Designing a minibinder against a Brevundimonas endonuclease domain-containing protein

A histidine stands out from one helix of this target, a Brevundimonas protein containing an endonuclease domain. Small alanines and acidic aspartates line the same helix, with strands and loops alongside. The binder is a helical miniprotein of 92 residues. Every structure and binding change described here comes from a computer model that judges predicted interfaces, and none is measured.

Target sequence: MSLPEVLLWGCLRRGGLQGLKFRRQHAIGSYILDFYCASARLAVEVDGEFHGDADQARHDLVRTHWLSEQGIQVLRIAARDVLDEKTRPDVLDAIVHAAAPSTPPGSPSPTNGGG

Starting binder: MERVRRRLRELVEALEGASFQESVRMIQELFAEARRELSEEEFIELIEELIREMERRLPLRRVRALLITQAGSRYQPFLAEALRRRRRRRAQ

The predicted pose of the binder on its target:
């Protein structure tokens, strides 16, 4: 694992981020996900610098679409944002938000089943 | 230009009612269209305006989380420049 992946795993392992259970290198279909939380159906991937390569961008879109058909959301995180301790908390916040149920911020949340 | 500004207005109007995932999708769609239609300078200025509108309507933590989702994308250099300009203005 790269340094940014090691740092992020240190935050995610053993339910360290709000009790979310992540697995490393989760295989699904023809893909391997860097970190996967089954309860949230959320994959988190640390990407290096994006170079504007059109073939890579197309492959990422195809992969993301296929995973979406499986009910899996993919959150791509820049390696530099993990490495920078000033932005690392924002990365963790994004993961928490993405793991939350898909309820708009202004909508009533399901509570007590009474609406 | 007109399509991009319409998309920005639609996004801004929907911000407070949108889920996090809907917000991410709307931003991605705006950036894709803006990158095709606008010069680099105009695109950076659009990003600055988007950030300002998000800050006006959303908690700061949510704004930061939304921006993080774009920092791992092909738009990172333009986002970084927009943030640098915003920092510079606030320092003055």
């Amino acid at each position: 694992m790269s340094l940014p992946e090691v740092l992020l795993w240190g935050c995610l392992r053993r339910g360290g981020l709000q009790g979310l259970k992540f697995r490393r290198q989760h295989a699904i279909g023809s893909y391997i996900l860097d970190f996967y939380c089954a309860s949230a159906r959320l994959a988190v991937e640390v990407d290096g610098e994006f170079h504007g390569d059109a073939d890579q961008a197309r492959h990422d879109l195809v992969r993301t679409h296929w995973l979406s058909e499986q009910g899996i959301q993919v959150l791509r995180i820049a390696a530099r944002d993990v490495l920078d301790e000033k932005t690392r908390p924002d990365v963790l916040d994004a993961i928490v938000h993405a793991a939350a149920p898909s309820t708009p911020p202004g909508s009533p949340s399901p509570t007590n089943g009474g609406g | 230009m007109e399509r991009v500004r319409r998309r920005l207005r639609e996004l801004v109007e929907a911000l407070e009612g949108a889920s996090f995932q809907e917000s991410v999708r709307m931003i991605q769609e705006l950036f894709a269209e803006a990158r095709r239609e606008l010069s680099e300078e105009e695109f950076i200025e659009l990003i600055e305006e988007l950030i300002r509108e998000m800050e006006r309507r959303l908690p700061l933590r949510r704004v930061r989380a939304l921006l993080i989702t774009q920092a791992g994308s092909r738009y990172q250099p333009f986002l970084a420049e927009a943030l640098r300009r915003r920092r510079r203005r606030r320092a003055q």

At the start, the binder's second helix places F20 against target H97 and A98, and Q21 against target Q73. Its fourth helix supplies R61, R64, A65, I68 and T69, while the loop residue R74 rests on target F50. Each variant is built on the running best and compared with it.

1. R62→Y, in the binder's fourth helix, outperforms the starting design in silico by a wide margin. The arginine only grazes target H97, whereas the tyrosine lies against it, and a broad ring plausibly makes a better partner for the histidine than a flexible, charged chain. The binder also shifts: its I68 trades target A94 for T87, and its A65 leaves H97. This variant becomes the running best.

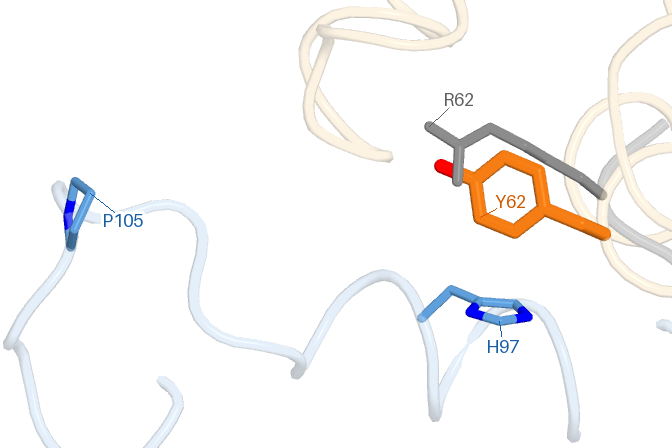
R62→Y near target H97 and P105, with the old side chain gray, the new one orange and target residues blue. In every panel, a dashed line is a polar contact in that particular model; only those that persist from model to model count as bonds in the text.

2. With F20→S in the second helix, predicted binding is sharply reduced. The phenylalanine covers target A94, H97 and A98, and with serine the model cannot place the binder reliably. Alanines leave room for a large hydrophobic group to approach a helix, and a small polar side chain probably leaves that space unfilled.

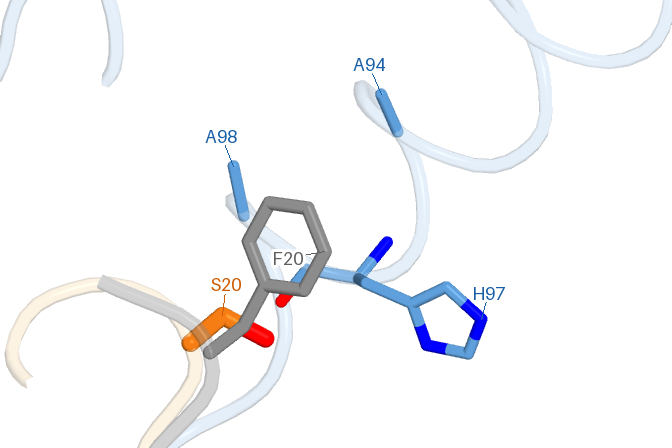
F20→S laid onto the earlier pose, with target A94, H97 and A98.

3. Y62→S is predicted to be very harmful. No dependable binding arrangement emerges once the ring that meets target H97 is gone. Serine keeps a hydroxyl but holds it close to the backbone, so it likely lacks the reach and surface that tyrosine offers.

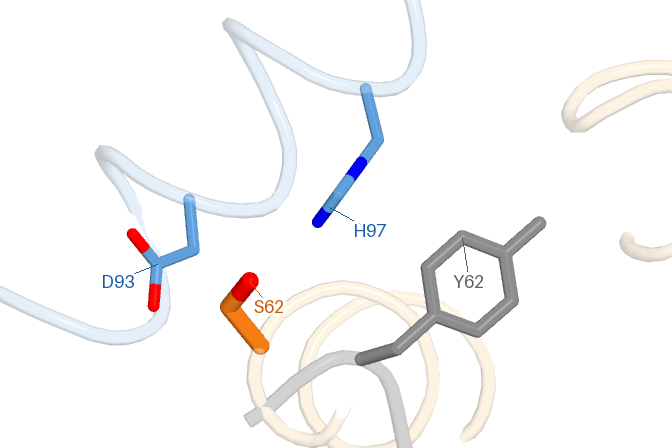
Y62→S overlaid on the earlier pose, beside target D93 and H97.

4. The modelled interaction gets much weaker with R61→Y, in the fourth helix. The arginine forms a salt bridge with target D93, a pairing of opposite charges that neutral tyrosine cannot make. The variant's placement is uncertain, but the lost charge is a reasonable explanation.

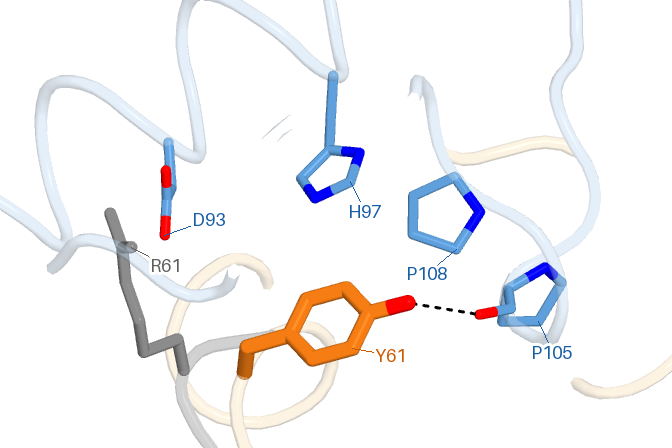
R61→Y with target D93, H97, P105 and P108.

5. Y62→F underperforms badly in silico. Phenylalanine retains the ring that tyrosine sets against target H97, yet the model finds no convincing way to dock the binder. Together with the serine result, this suggests that ring and hydroxyl both matter. No hydrogen bond from Y62 to the target appears, however, so the contacts leave the hydroxyl's role unexplained.

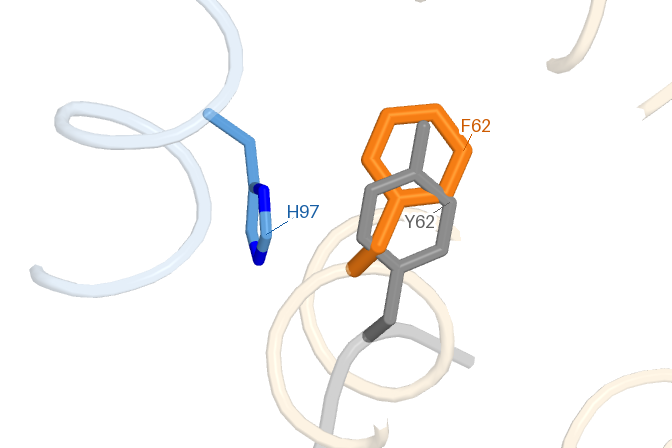
Y62→F next to target H97.

6. Predicted binding is improved by Q21→N, in the second helix. Glutamine simply rests against target Q73. Asparagine, one carbon shorter, keeps that contact and forms hydrogen bonds with Q73 and the backbone of target A98. The shorter chain seems to hold its amide where these polar groups can reach it. Although the binder shifts and its I68 leaves target T87, the replacement joins Y62 in the running best.

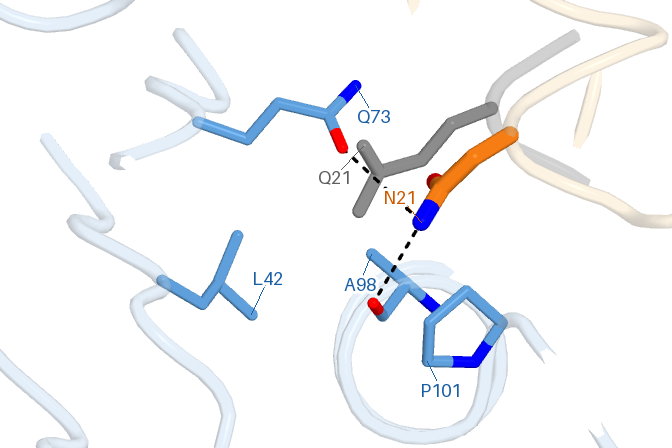
Q21→N among target L42, Q73, A98 and P101.

7. I68→L, in the fourth helix, greatly weakens the modelled interaction. Isoleucine nestles against target D81, D90 and V91, while the leucine variant has no reliable docked position. The two residues are equal in size and similarly hydrophobic, but isoleucine branches nearer the backbone, so this spot appears sensitive to shape.

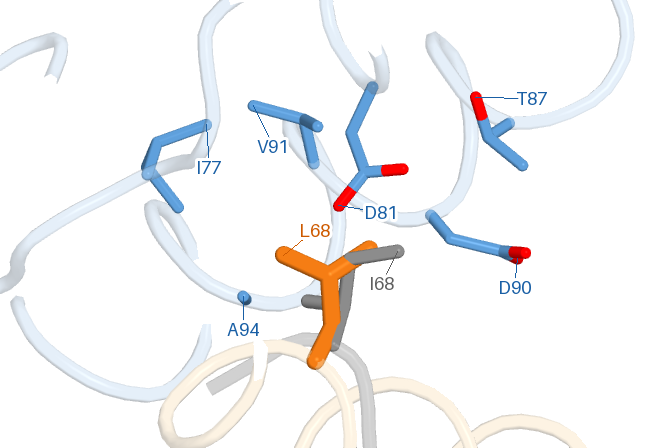
I68→L with target I77, D81, T87, D90, V91 and A94.

8. Together, R61→L and I68→N are predicted to be very harmful. The binder adopts a different arrangement, in which L61 has no salt bridge to target D93 and instead occupies I68's former spot against D81, D90 and V91. N68 makes no consistent contact. The move suggests that this patch attracts a hydrophobic side chain, though the loss cannot be assigned to either replacement alone.

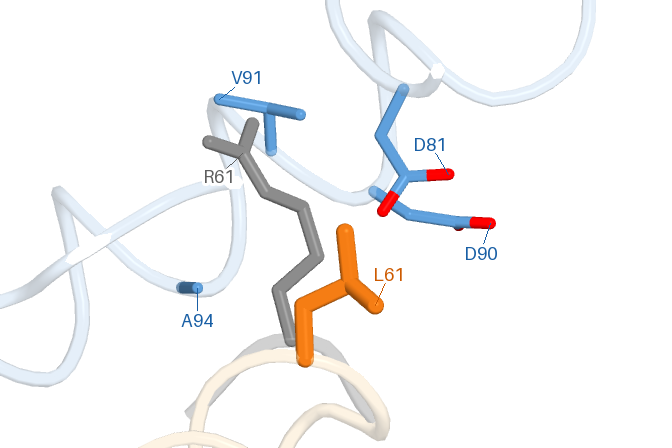
R61→L with the old binder laid onto the new pose, showing target D81, D90, V91 and A94.

9. For I68→W, predicted binding is again heavily reduced. The model cannot settle on a placement, and tryptophan is probably too bulky for the space isoleucine fills beside target D81, D90 and V91. As with leucine, being hydrophobic does not seem to be enough.

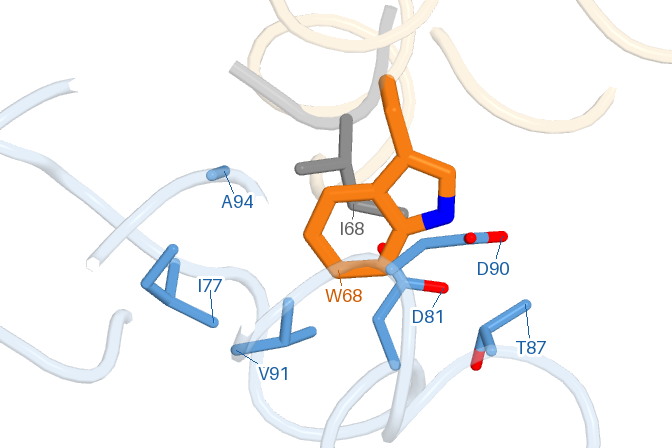
I68→W surrounded by target I77, D81, T87, D90, V91 and A94.

10. A71→G in the fourth helix and Q76→G in the fifth jointly outperform the running best in silico. Binder position 71 only brushes target A78, R80 and D81, both before and after, while position 76 goes from lying against R80 to hardly meeting it. Elsewhere, binder N21 settles against target A98 and I68 regains A94. Removing side chains may let the binder seat more comfortably, but neither glycine can be credited alone. Both are carried forward.

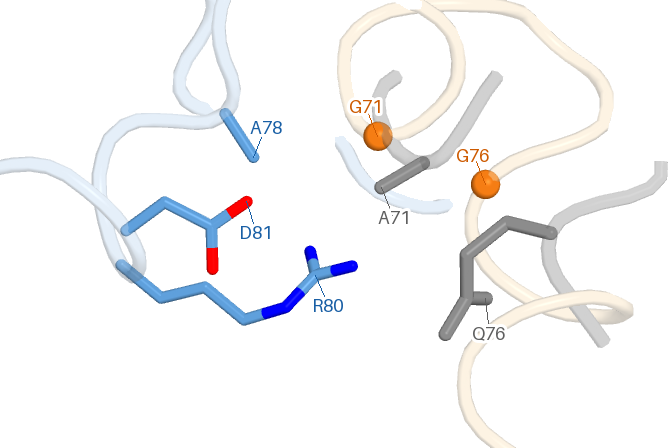
A71→G and Q76→G near target A78, R80 and D81.

11. The modelled interaction becomes far weaker when F20→L is combined with E22→R, both in the second helix. Leucine still meets target H97 and A98 but misses A94, which phenylalanine reaches. Binder position 22 has no lasting target contact with either side chain. As the binder shifts, its N21 loses both its backbone hydrogen bond and its close contact with A98. Poorer coverage by leucine is plausible, although the charge reversal could also contribute.

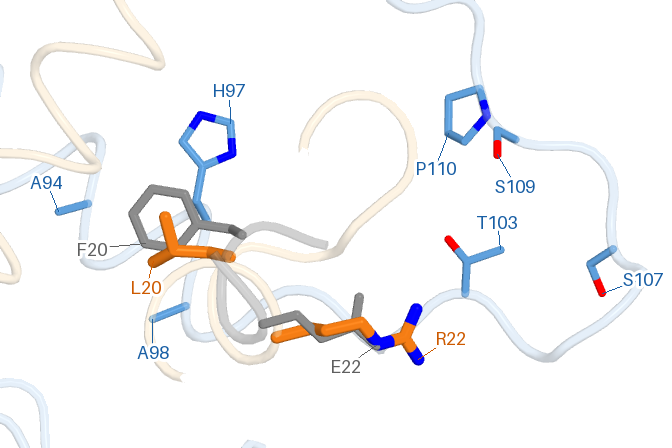
F20→L and E22→R with target A94, H97, A98, T103, S107, S109 and P110.

12. F20→Y with P77→F, the latter in the fifth helix, underperforms in silico. Tyrosine preserves the contacts with target A94, H97 and A98, while F77 loses the proline's faint touch on target H51. The binder moves, pulling its A65 and I68 off A94 and loosening N21 against A98. Either the added hydroxyl or the replacement of a rigid proline could be responsible.

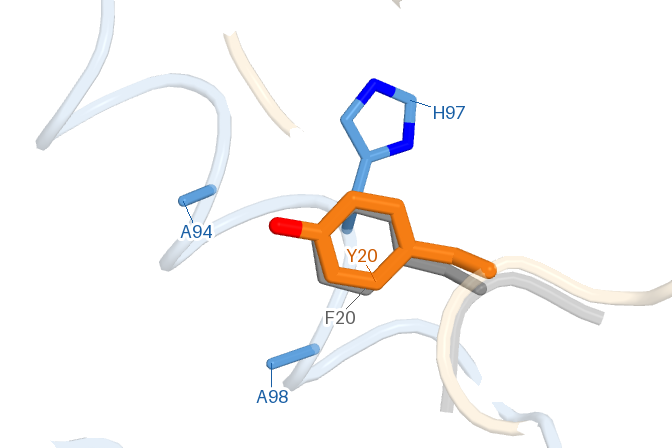
F20→Y against target A94, H97 and A98.

13. G72→L, in the loop after the fourth helix, is predicted to do considerable harm. Glycine makes a backbone-to-backbone hydrogen bond with R76 in a target strand. Leucine gives this up for contacts with target D47, R76, I77 and A78, and binder G71 gains a backbone hydrogen bond to target R80. But the shifted binder loses the salt bridge from its R64 to target D90, along with the fit of N21 against A98 and I68 against A94. Making room for a side chain here apparently unseats the rest.

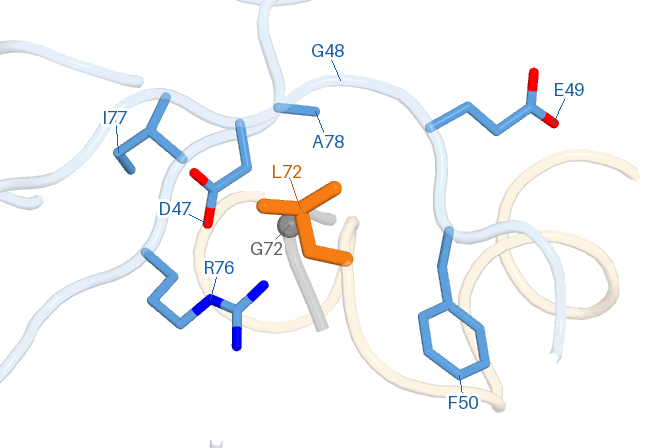
G72→L with target D47, G48, E49, F50, R76, I77 and A78.

14. Predicted binding is essentially unchanged by E22→I. Neither side chain at this second-helix position engages the target consistently, which probably explains why exchanging a charge for a hydrophobic group matters so little. Binder N21 sits less snugly against target A98, at no evident cost. The running best keeps E22.

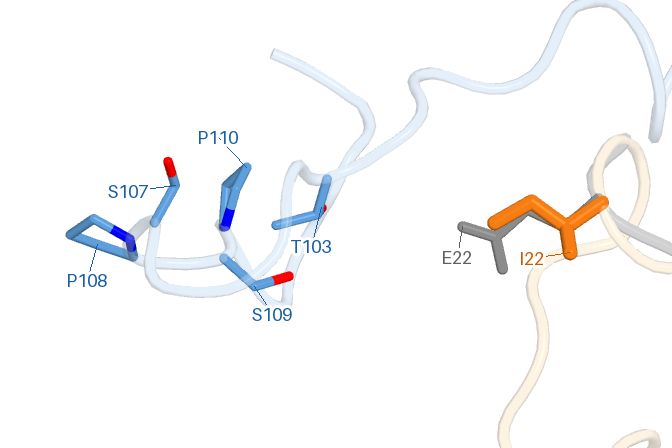
E22→I with target T103, S107, P108, S109 and P110.

15. M54→S in the third helix, paired with G72→K, falls far below the running best in silico. The variant cannot be docked with any certainty. Lysine might disturb the glycine's backbone bond to target R76, as leucine does, and it brings positive charge toward an arginine. M54 has no regular target contact, but could support the binder's own fold, so the cause remains open.

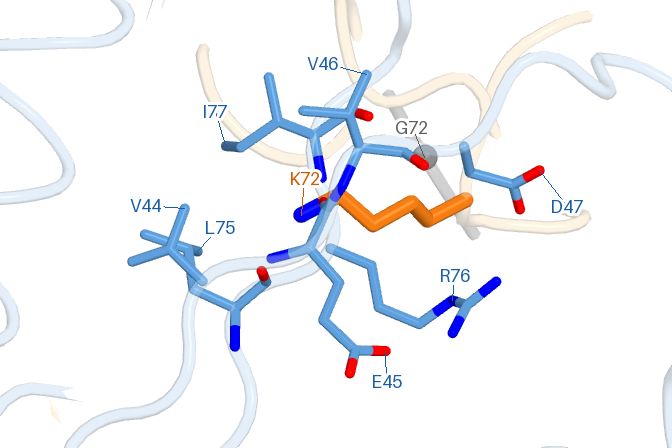
G72→K laid onto the earlier pose, with target V44, E45, V46, D47, L75, R76 and I77.

16. The modelled interaction gets weaker with N21→V. Valine rests against target Q73 and A98, but its hydrocarbon side chain cannot reproduce asparagine's hydrogen bonds to them. The binder shifts, and its I68 leaves target A94. Since glutamine also lacks these bonds and fares worse than asparagine, the position seems to reward an amide at the right distance.

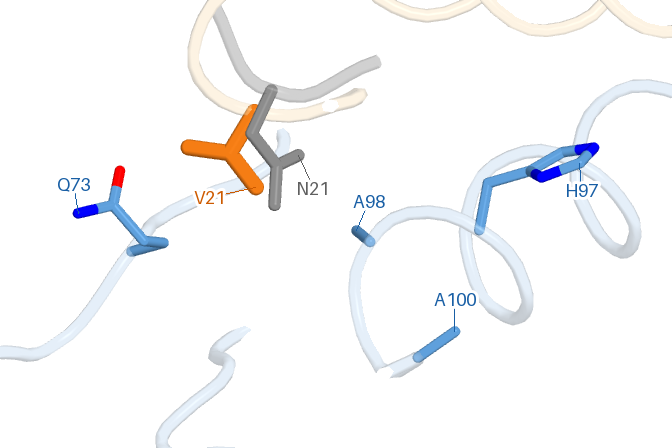
N21→V near target Q73, H97, A98 and A100.

17. A65→K, in the fourth helix, strongly reduces predicted binding. Alanine fits against target D93 and A94. Lysine makes a salt bridge with D93 and a hydrogen bond to H97, and the shifted binder gains contacts with target V74 and R76. However, binder positions 65 and 68 both lose A94. The long side chain probably disrupts a close fit between helices that the new polar bonds cannot make up for.

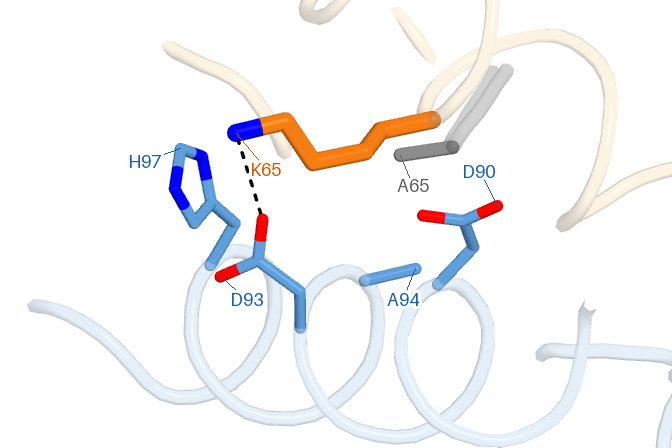
A65→K with target D90, D93, A94 and H97.

The best design overall is variant 10, carrying R62→Y, Q21→N, A71→G and Q76→G. It far outperforms the start in silico, and the model is confident about its interface.

Final binder: MERVRRRLRELVEALEGASFNESVRMIQELFAEARRELSEEEFIELIEELIREMERRLPLRYVRALLITQGGSRYGPFLAEALRRRRRRRAQ

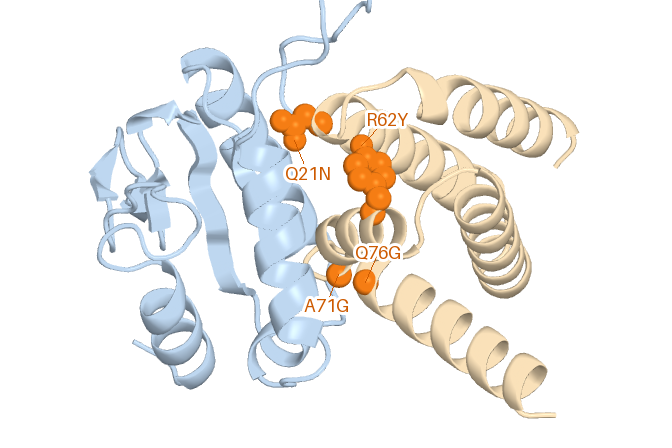
The final complex, with the target pale blue, the binder pale orange and side chains that differ from the start as orange spheres.

The predictions favor a binder that fits closely along the target helix from D90 to A98. Around H97, they prefer phenylalanine at binder position 20, also covering A94 and A98, and tyrosine at 62. Asparagine at 21 supplies hydrogen bonds to target Q73 and the A98 backbone. Binder arginines at 61 and 64 pair with target D93 and D90, and isoleucine at 68 suits the patch formed by D81, D90, V91 and A94. Binder T69 adds contact with target L75, although it was never varied.

Elsewhere, the predictions favor small residues: alanine at binder position 65, glycine at 72 for the backbone bond to target R76, and glycines at 71 and 76 as a pair. They argue against adding bulk at 65, 68 or 72, giving up the charge at 61, or shrinking the ring at 20 to a small polar group. Even near matches, such as phenylalanine at 62 or leucine at 68, are best avoided, as are new contacts that come at the expense of the existing fit.